Client: A helical tryptophan stands out at this site on my target, starvation-inducible DNA-binding protein.

The target sequence is: MSNTNNTTNQIGLEKADMSEVIAKLNSLLSSYHMFYINVRGYHWNVKGEHFFTLHPKFEELYTALQLQIDEIAERILTLGGTPLHAYSDFAQHTSISEDKNVKDGTTCVNGVVSGLQALIAEQRQVSALAVESDDQGTADLVDAYVQEQEKLIWMYNAFLG

My starting minibinder, of 63 residues, is: MLSSRSERRLRRAERRRQYRELNAEFNALFDELYANRHKYSMAEANRRARELAREYARKFRAI

In silico complex, binder last:
């Protein structure tokens, strides 16, 4: 049962535990921003026979990522943290590498699949820590993202043929 | 009667509508296949997913 003394935050979670959860969410937030801009790049630059298929799919993806970024930032605030909000901090804490000058449809799709795999792995770590810390709200949030992103991996692999 | 510029705008709007409809159609069929994927072997589920993707890639190109 949560305690409203100095040891718990506004939603009754132990502040000491939330420090580590917040750090992991800020790393995840950083990875989401890097992946977001990579997918925007794929959307802008993709060429060739796959353009008409992939162009709208990349738009759907980065639109979903934008909403998820906001949800992650809001969760950090709810836990008593401060969301990272500088490009240099995102670059420092991301698990996803920049993917520059990609125009080939197959290469774009491989980049999307790799990025989704990185997010899924990172989110499983967040979920495990959140569960250990009695933070079911954070676990539920990222587990929902994992489920959707597993489906997306299957879809993008289907376009590879 | 529409001007030449207005005709081009209408054609672009129609193509956007066709893309949205075709994309929604694909998403619905893919979601159904994904929800039912365990009813097939992994190889068969993957084959069905690839066939659906190829069918819709052809339809997208035809717009």
């Amino acid at each position: 049962m949560s305690n409203t003394n100095n040891t718990t935050n506004q939603i009754g979670l132990e502040k000491a535990d939330m420090s580590e959860v917040i750090a992991k969410l800020n790393s995840l937030l950083s990875s989401y921003h890097m992946f977001y801009i990579n997918v925007r790049g794929y959307h802008w630059n993709v060429k060739g026979e796959h353009f008409f298929t992939l162009h709208p799919k990349f738009e759907e993806l980065y639109t979903a990522l934008q909403l998820q970024i906001d949800e992650i930032a809001e969760r950090i605030l709810t836990l008593g943290g401060t969301p990272l909000h500088a490009y240099s901090d995102f670059a420092q804490h991301t698990s996803i590498s920049e993917d520059k000058n990609v125009k080939d449809g197959t290469t774009c799709v491989n980049g999307v699949v790799s990025g989704l795999q990185a997010l899924i792995a990172e989110q499983r770590q967040v979920s495990a820590l959140a569960v250990e810390s009695d933070d079911q709200g954070t676990a539920d949030l990222v587990d929902a993202y994992v489920q959707e992103q597993e489906k997306l991996i299957w879809m993008y692999n289907a376009f590879l043929g | 009667m529409l001007s030449s510029r207005s005709e081009r705008r209408l054609r672009r709007a129609e193509r956007r509508r066709q893309y949205r409809e075709l994309n929604a159609e694909f998403n619905a069929l893919f979601d159904e296949l994904y929800a039912n994927r365990h009813k097939y072997s992994m190889a068969e589920a993957n084959r069905r997913a690839r066939e659906l993707a190829r069918e819709y890639a052809r339809k997208f190109r035809a717009i």

How do they meet?

Consultant: Two binder helices cover that tryptophan, W154, and the target surface running past M155 and F159 to K57 and F52. Every structure and outcome here is computed, and nothing is measured. Each candidate is built on and compared with the best design so far, the reference.

Client: What does Y34→W do in the binder's first helix?

Consultant: The predicted effect is positive. Tyrosine rests against target K151 and W154; tryptophan keeps both and reaches E150, probably because its larger ring covers more surface. This becomes the reference.

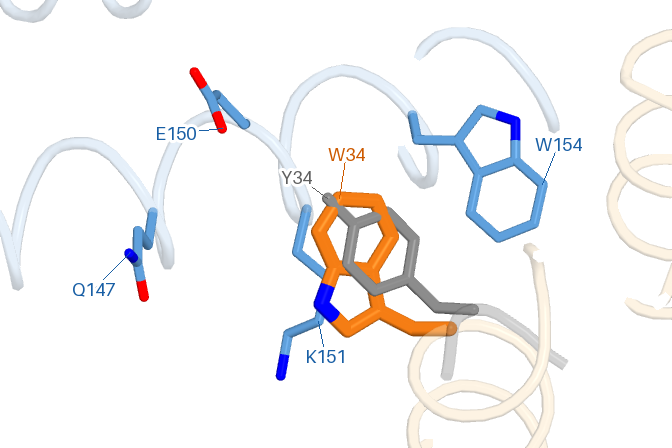
Y34→W beside target Q147, E150, K151 and W154, with the old side chain gray, the new orange and the target's residues blue. Here and below, any dashes link polar atoms that lie close in one sampled model; the text follows the consensus of the predictions, so the two can differ.

Client: And Y56→Q, A57→F and F60→M in the second helix?

Consultant: The modelled interface improves, and all three carry forward. Binder F57 extends alanine's contact with target T53 to H50 and F159. Binder M60 keeps target F52 and T53 but loses P56, while the previously unengaged position 56 grazes T53. The new ring may fill spare space, though no single mutation can be credited.

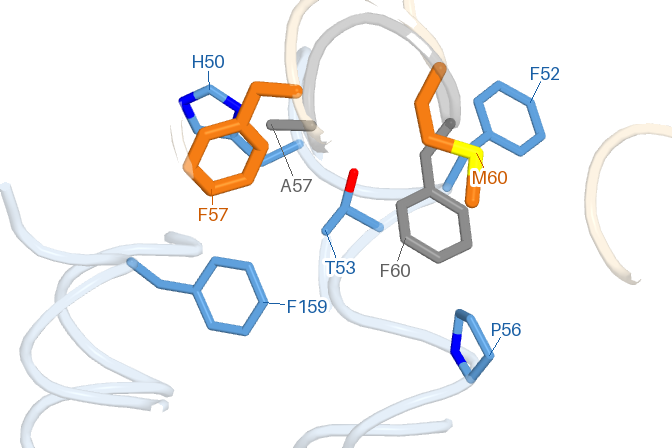
F60→M and A57→F among target H50, F52, T53, P56 and F159.

Client: What about F30→A, A53→I and F57→Q?

Consultant: That candidate scores far below the reference. Position 30 loses target K151 and W154, keeping only M155. Binder Q57 hydrogen-bonds to target H50 but gives up F159, while I53 keeps alanine's partners. Removing two aromatic rings plausibly hurts, but the mutations aren't separated.

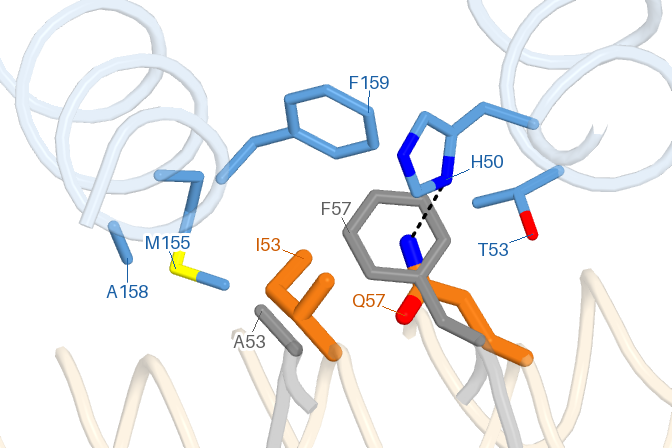
F57→Q and A53→I near target H50, T53, M155, A158 and F159.

Client: F30→L alone?

Consultant: Predicted binding is greatly reduced. Phenylalanine lies against target K151, W154 and M155; with leucine, the binder cannot be placed reliably. Hydrophobicity alone seems insufficient without the broad, flat ring.

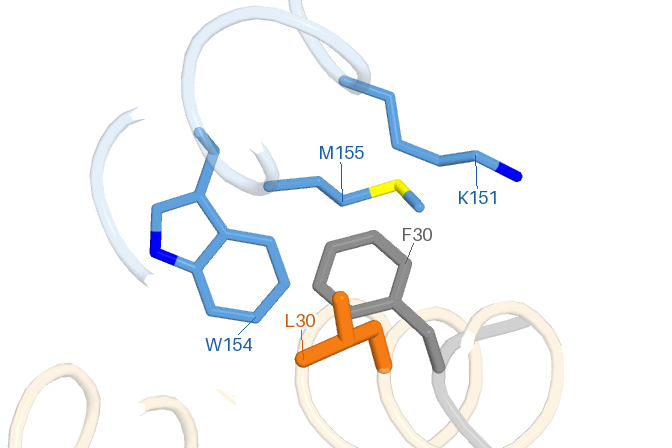
F30→L beside target K151, W154 and M155.

Client: How does N46→W fare in the second helix?

Consultant: It is inferior by the score. Asparagine hydrogen-bonds to target W154, whereas tryptophan leans on W154, N157 and A158. The wider contact apparently doesn't repay the lost bond.

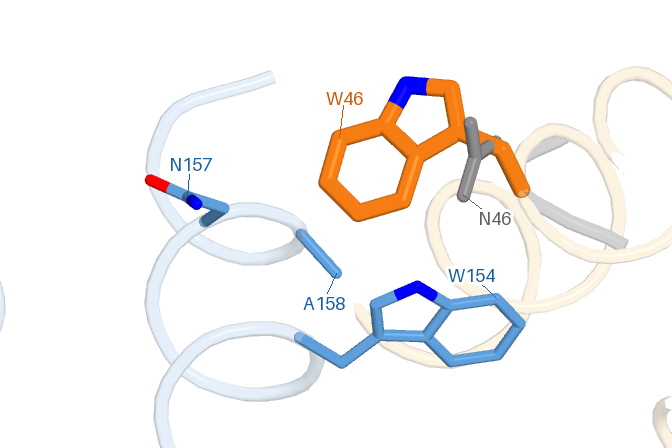
N46→W beside target W154, N157 and A158.

Client: Suppose the first helix takes N23→S, F30→I and L33→Q.

Consultant: The predicted effect is strongly negative, and no dependable binding arrangement emerges. In the reference, binder N23 hydrogen-bonds to target K57 and E60, while binder F30 and L33 cover W154. Losing F30 could be enough, judging by the leucine candidate, but the other mutations may contribute.

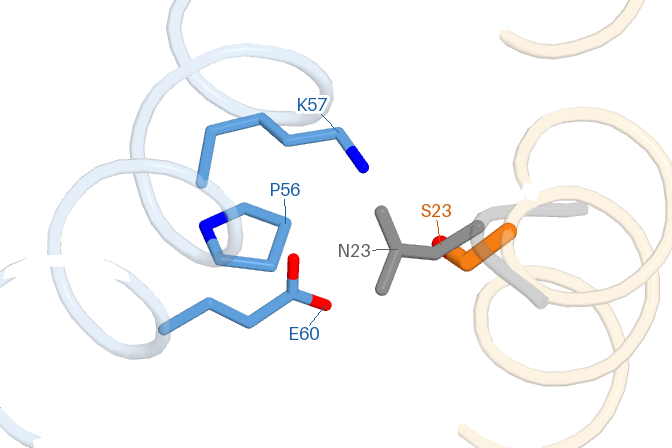
N23→S near target P56, K57 and E60, with the variant overlaid on the reference pose.

Client: What happens with W34→R?

Consultant: The modelled interface deteriorates sharply. The binder adopts a different pose, with arginine touching target F52 and hydrogen-bonding to T53, away from tryptophan's partners K151 and W154. A positive charge may be unwelcome beside that lysine.

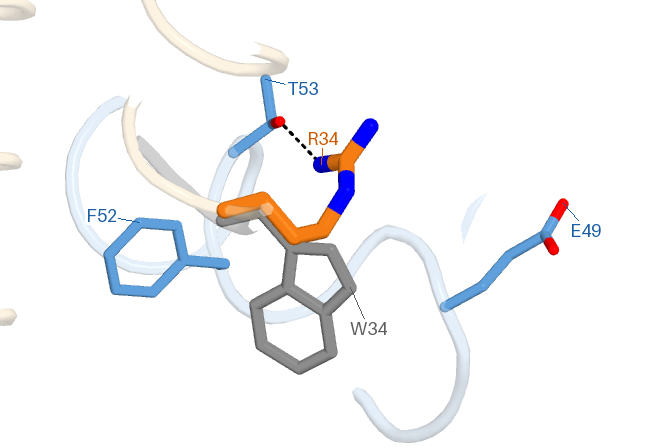
W34→R near target E49, F52 and T53, with the old binder overlaid on the new pose.

Client: And Y19→R, earlier in that helix?

Consultant: It scores above the reference and replaces it. Both side chains lie against target F52, so the contacts don't explain the gain. Arginine can pair its charge with an aromatic face, which is one possibility.

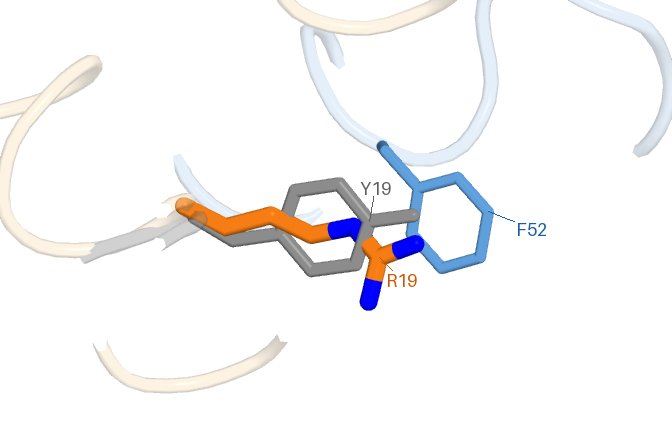
Y19→R beside target F52.

Client: What of R37→L, also in the first helix?

Consultant: It is far inferior by the score. Arginine only brushes target W154, yet leucine leaves the binder's placement uncertain. So faint a contact doesn't account for the loss.

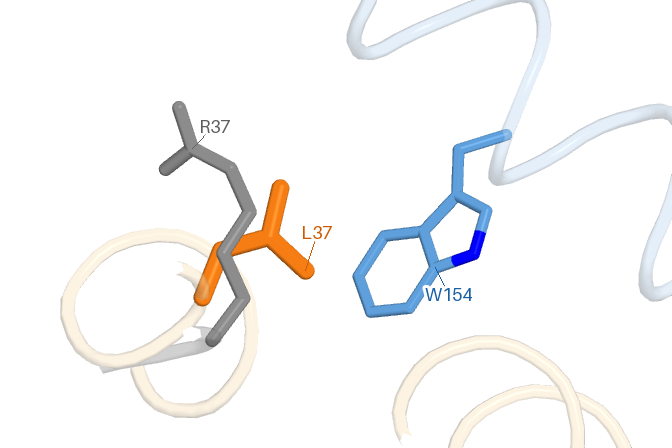
R37→L near target W154, with the variant overlaid on the reference pose.

Client: R61→D, near the binder's end?

Consultant: Predicted binding is improved, and D61 joins the reference. Arginine has no consistent partner, while aspartate hydrogen-bonds to target H50. Binder Q56 also gains target F159 and a hydrogen bond to K57, and binder F57 reaches target L54. The carboxylate may help seat this end of the helix.

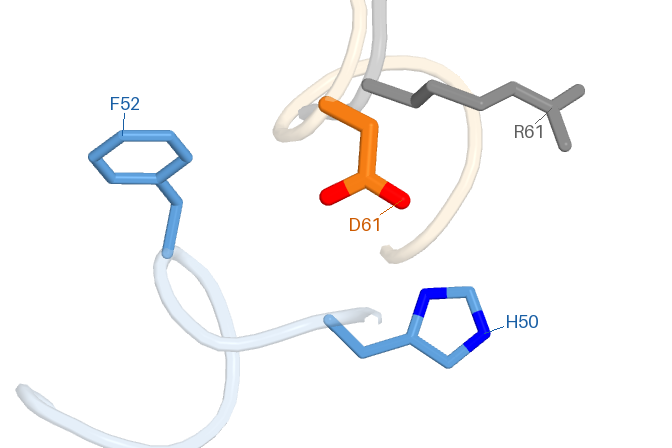
R61→D beside target H50 and F52.

Client: How about R19→F, N46→Y and A53→Y together?

Consultant: They score far below the reference. Binder F19 still meets target F52. The tyrosines at 46 and 53 bond to the target backbone at N157 and M155, respectively, but the hydrogen bonds from position 46 to target W154 and binder N27 to target K57 disappear. The added bulk may shift the helices, though no culprit is isolated.

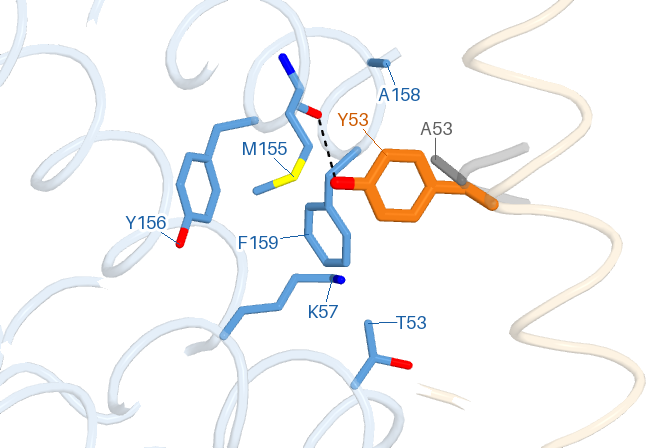
A53→Y among target T53, K57, M155, Y156, A158 and F159.

Client: What does A49→Q do in the second helix?

Consultant: Its predicted effect is strongly negative. Alanine sits against target W154. Glutamine hydrogen-bonds to that ring and reaches A158, but binder N46 loses its own bond to W154, and binder W34 loses target E150. The new amide may compete with N46.

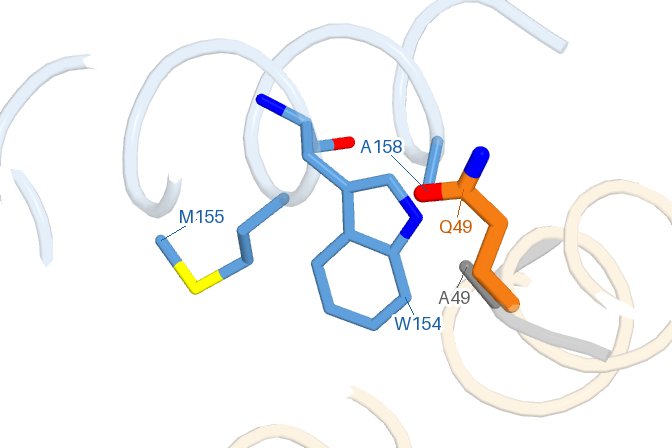
A49→Q beside target W154, M155 and A158.

Client: And F57→Y?

Consultant: Predicted binding is essentially unchanged, so F57 stays. Tyrosine keeps target H50, T53, L54 and F159 and adds a hydrogen bond to the F159 backbone. That bond may merely offset the cost of taking a hydroxyl out of water.

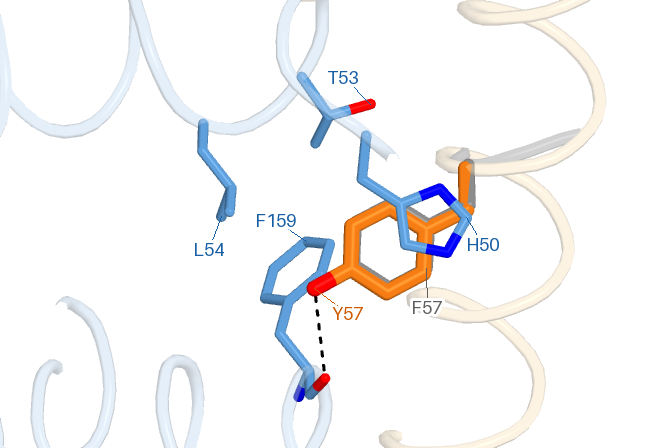
F57→Y among target H50, T53, L54 and F159.

Client: What about A49→I?

Consultant: It scores about level with the reference, which keeps alanine. Isoleucine retains target W154 and adds A158. Elsewhere, binder F26 gains contacts while F30, W34 and Q56 each give some up. Given the glutamine result, this position seems to tolerate bulk if it is nonpolar.

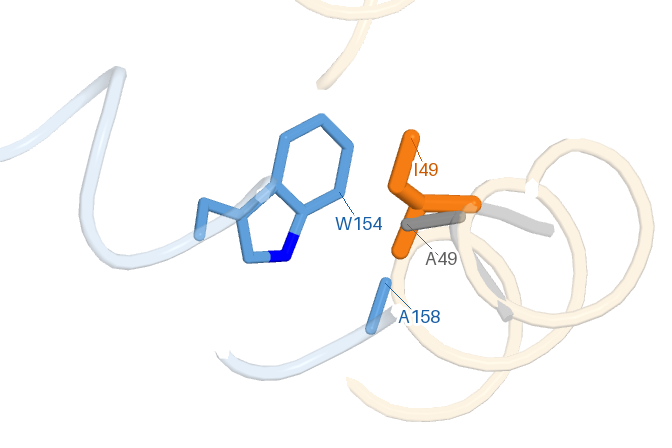
A49→I beside target W154 and A158.

Client: N27→L, in the first helix?

Consultant: The modelled interface deteriorates severely. Asparagine hydrogen-bonds to target K57 and E60, which leucine only skims, and binder Q56 also loses its bond to K57. These charged target residues probably need a polar partner.

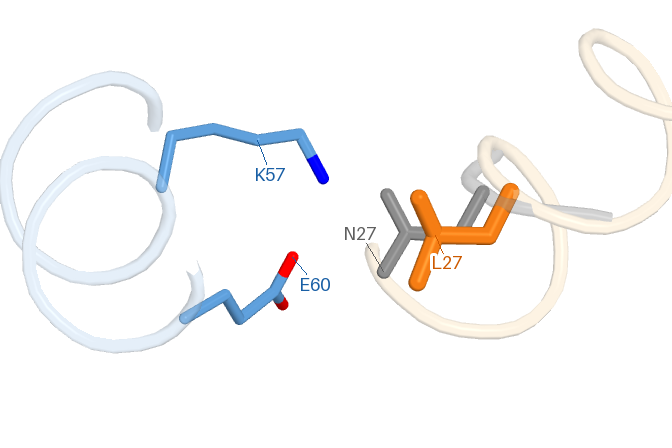
N27→L beside target K57 and E60.

Client: How do A53→G, Q56→H and F57→Y fare?

Consultant: Predicted binding is reduced. Glycine loses target A158 and scarcely reaches F159; histidine keeps F159 but loses T53 and the K57 bond. Tyrosine again bonds to the F159 backbone. Since it is neutral alone, suspicion falls on the other two mutations.

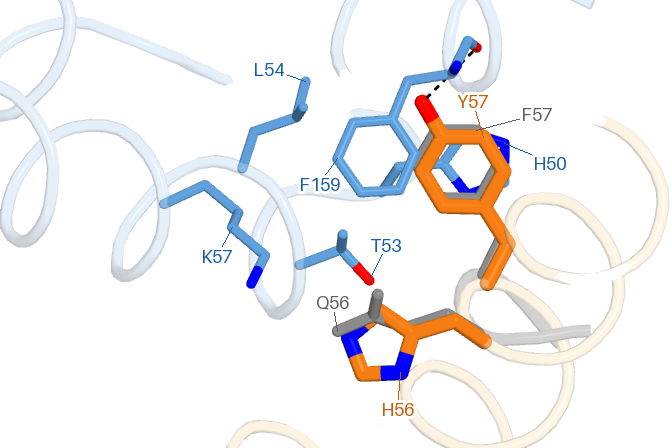
F57→Y and Q56→H among target H50, T53, L54, K57 and F159.

Client: And A49→G?

Consultant: That scores below the reference. Without alanine's methyl group, the contact with target W154 vanishes, leaving a glancing touch on A158. Glycine may also loosen the helix.

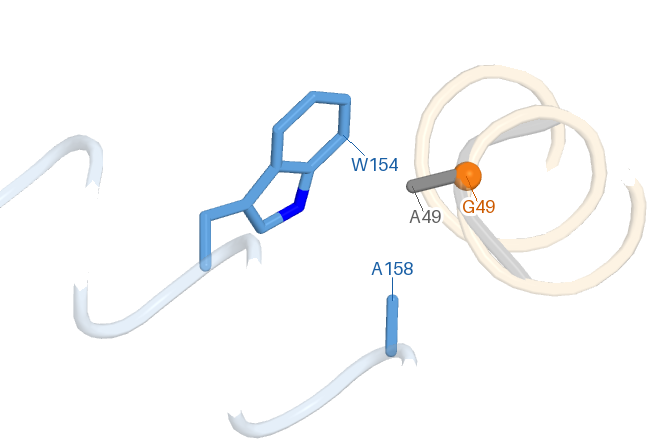
A49→G beside target W154 and A158.

Client: Which design comes out best overall?

Consultant: The one carrying Y19→R, Y34→W, Y56→Q, A57→F, F60→M and R61→D. It is far superior to the start by the score, and its interface is predicted with confidence.

Its sequence is: MLSSRSERRLRRAERRRQRRELNAEFNALFDELWANRHKYSMAEANRRARELAREQFRKMDAI

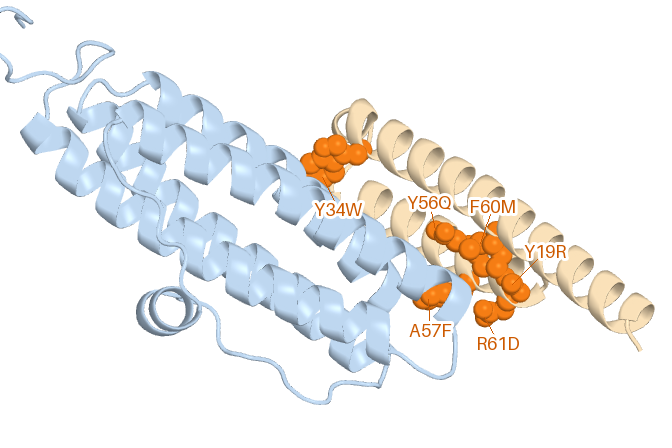
The final complex, with the target pale blue, the binder pale orange and side chains that differ from the start as orange spheres.

Client: So what does this target want from a binder?

Consultant: The predictions favor aromatic cover around target W154, from binder F30 and W34, supported by L33, a hydrogen bond from N46 and a nonpolar side chain at 49. Around target F159, they favor alanine at binder position 53 and phenylalanine or tyrosine at 57.

The target's polar residues take polar partners in these models: binder N23 and N27 for K57 and E60, binder Q56 for K57, binder D31 for K151, and binder D61 for H50. Binder R19 and M60 flank target F52.

The predictions argue against shrinking binder F30, and against arginine at 34, leucine at 27 or 37, large rings at 46, and glutamine or glycine at 49. They favor adding contacts where the existing hydrogen bonds and aromatic packing survive.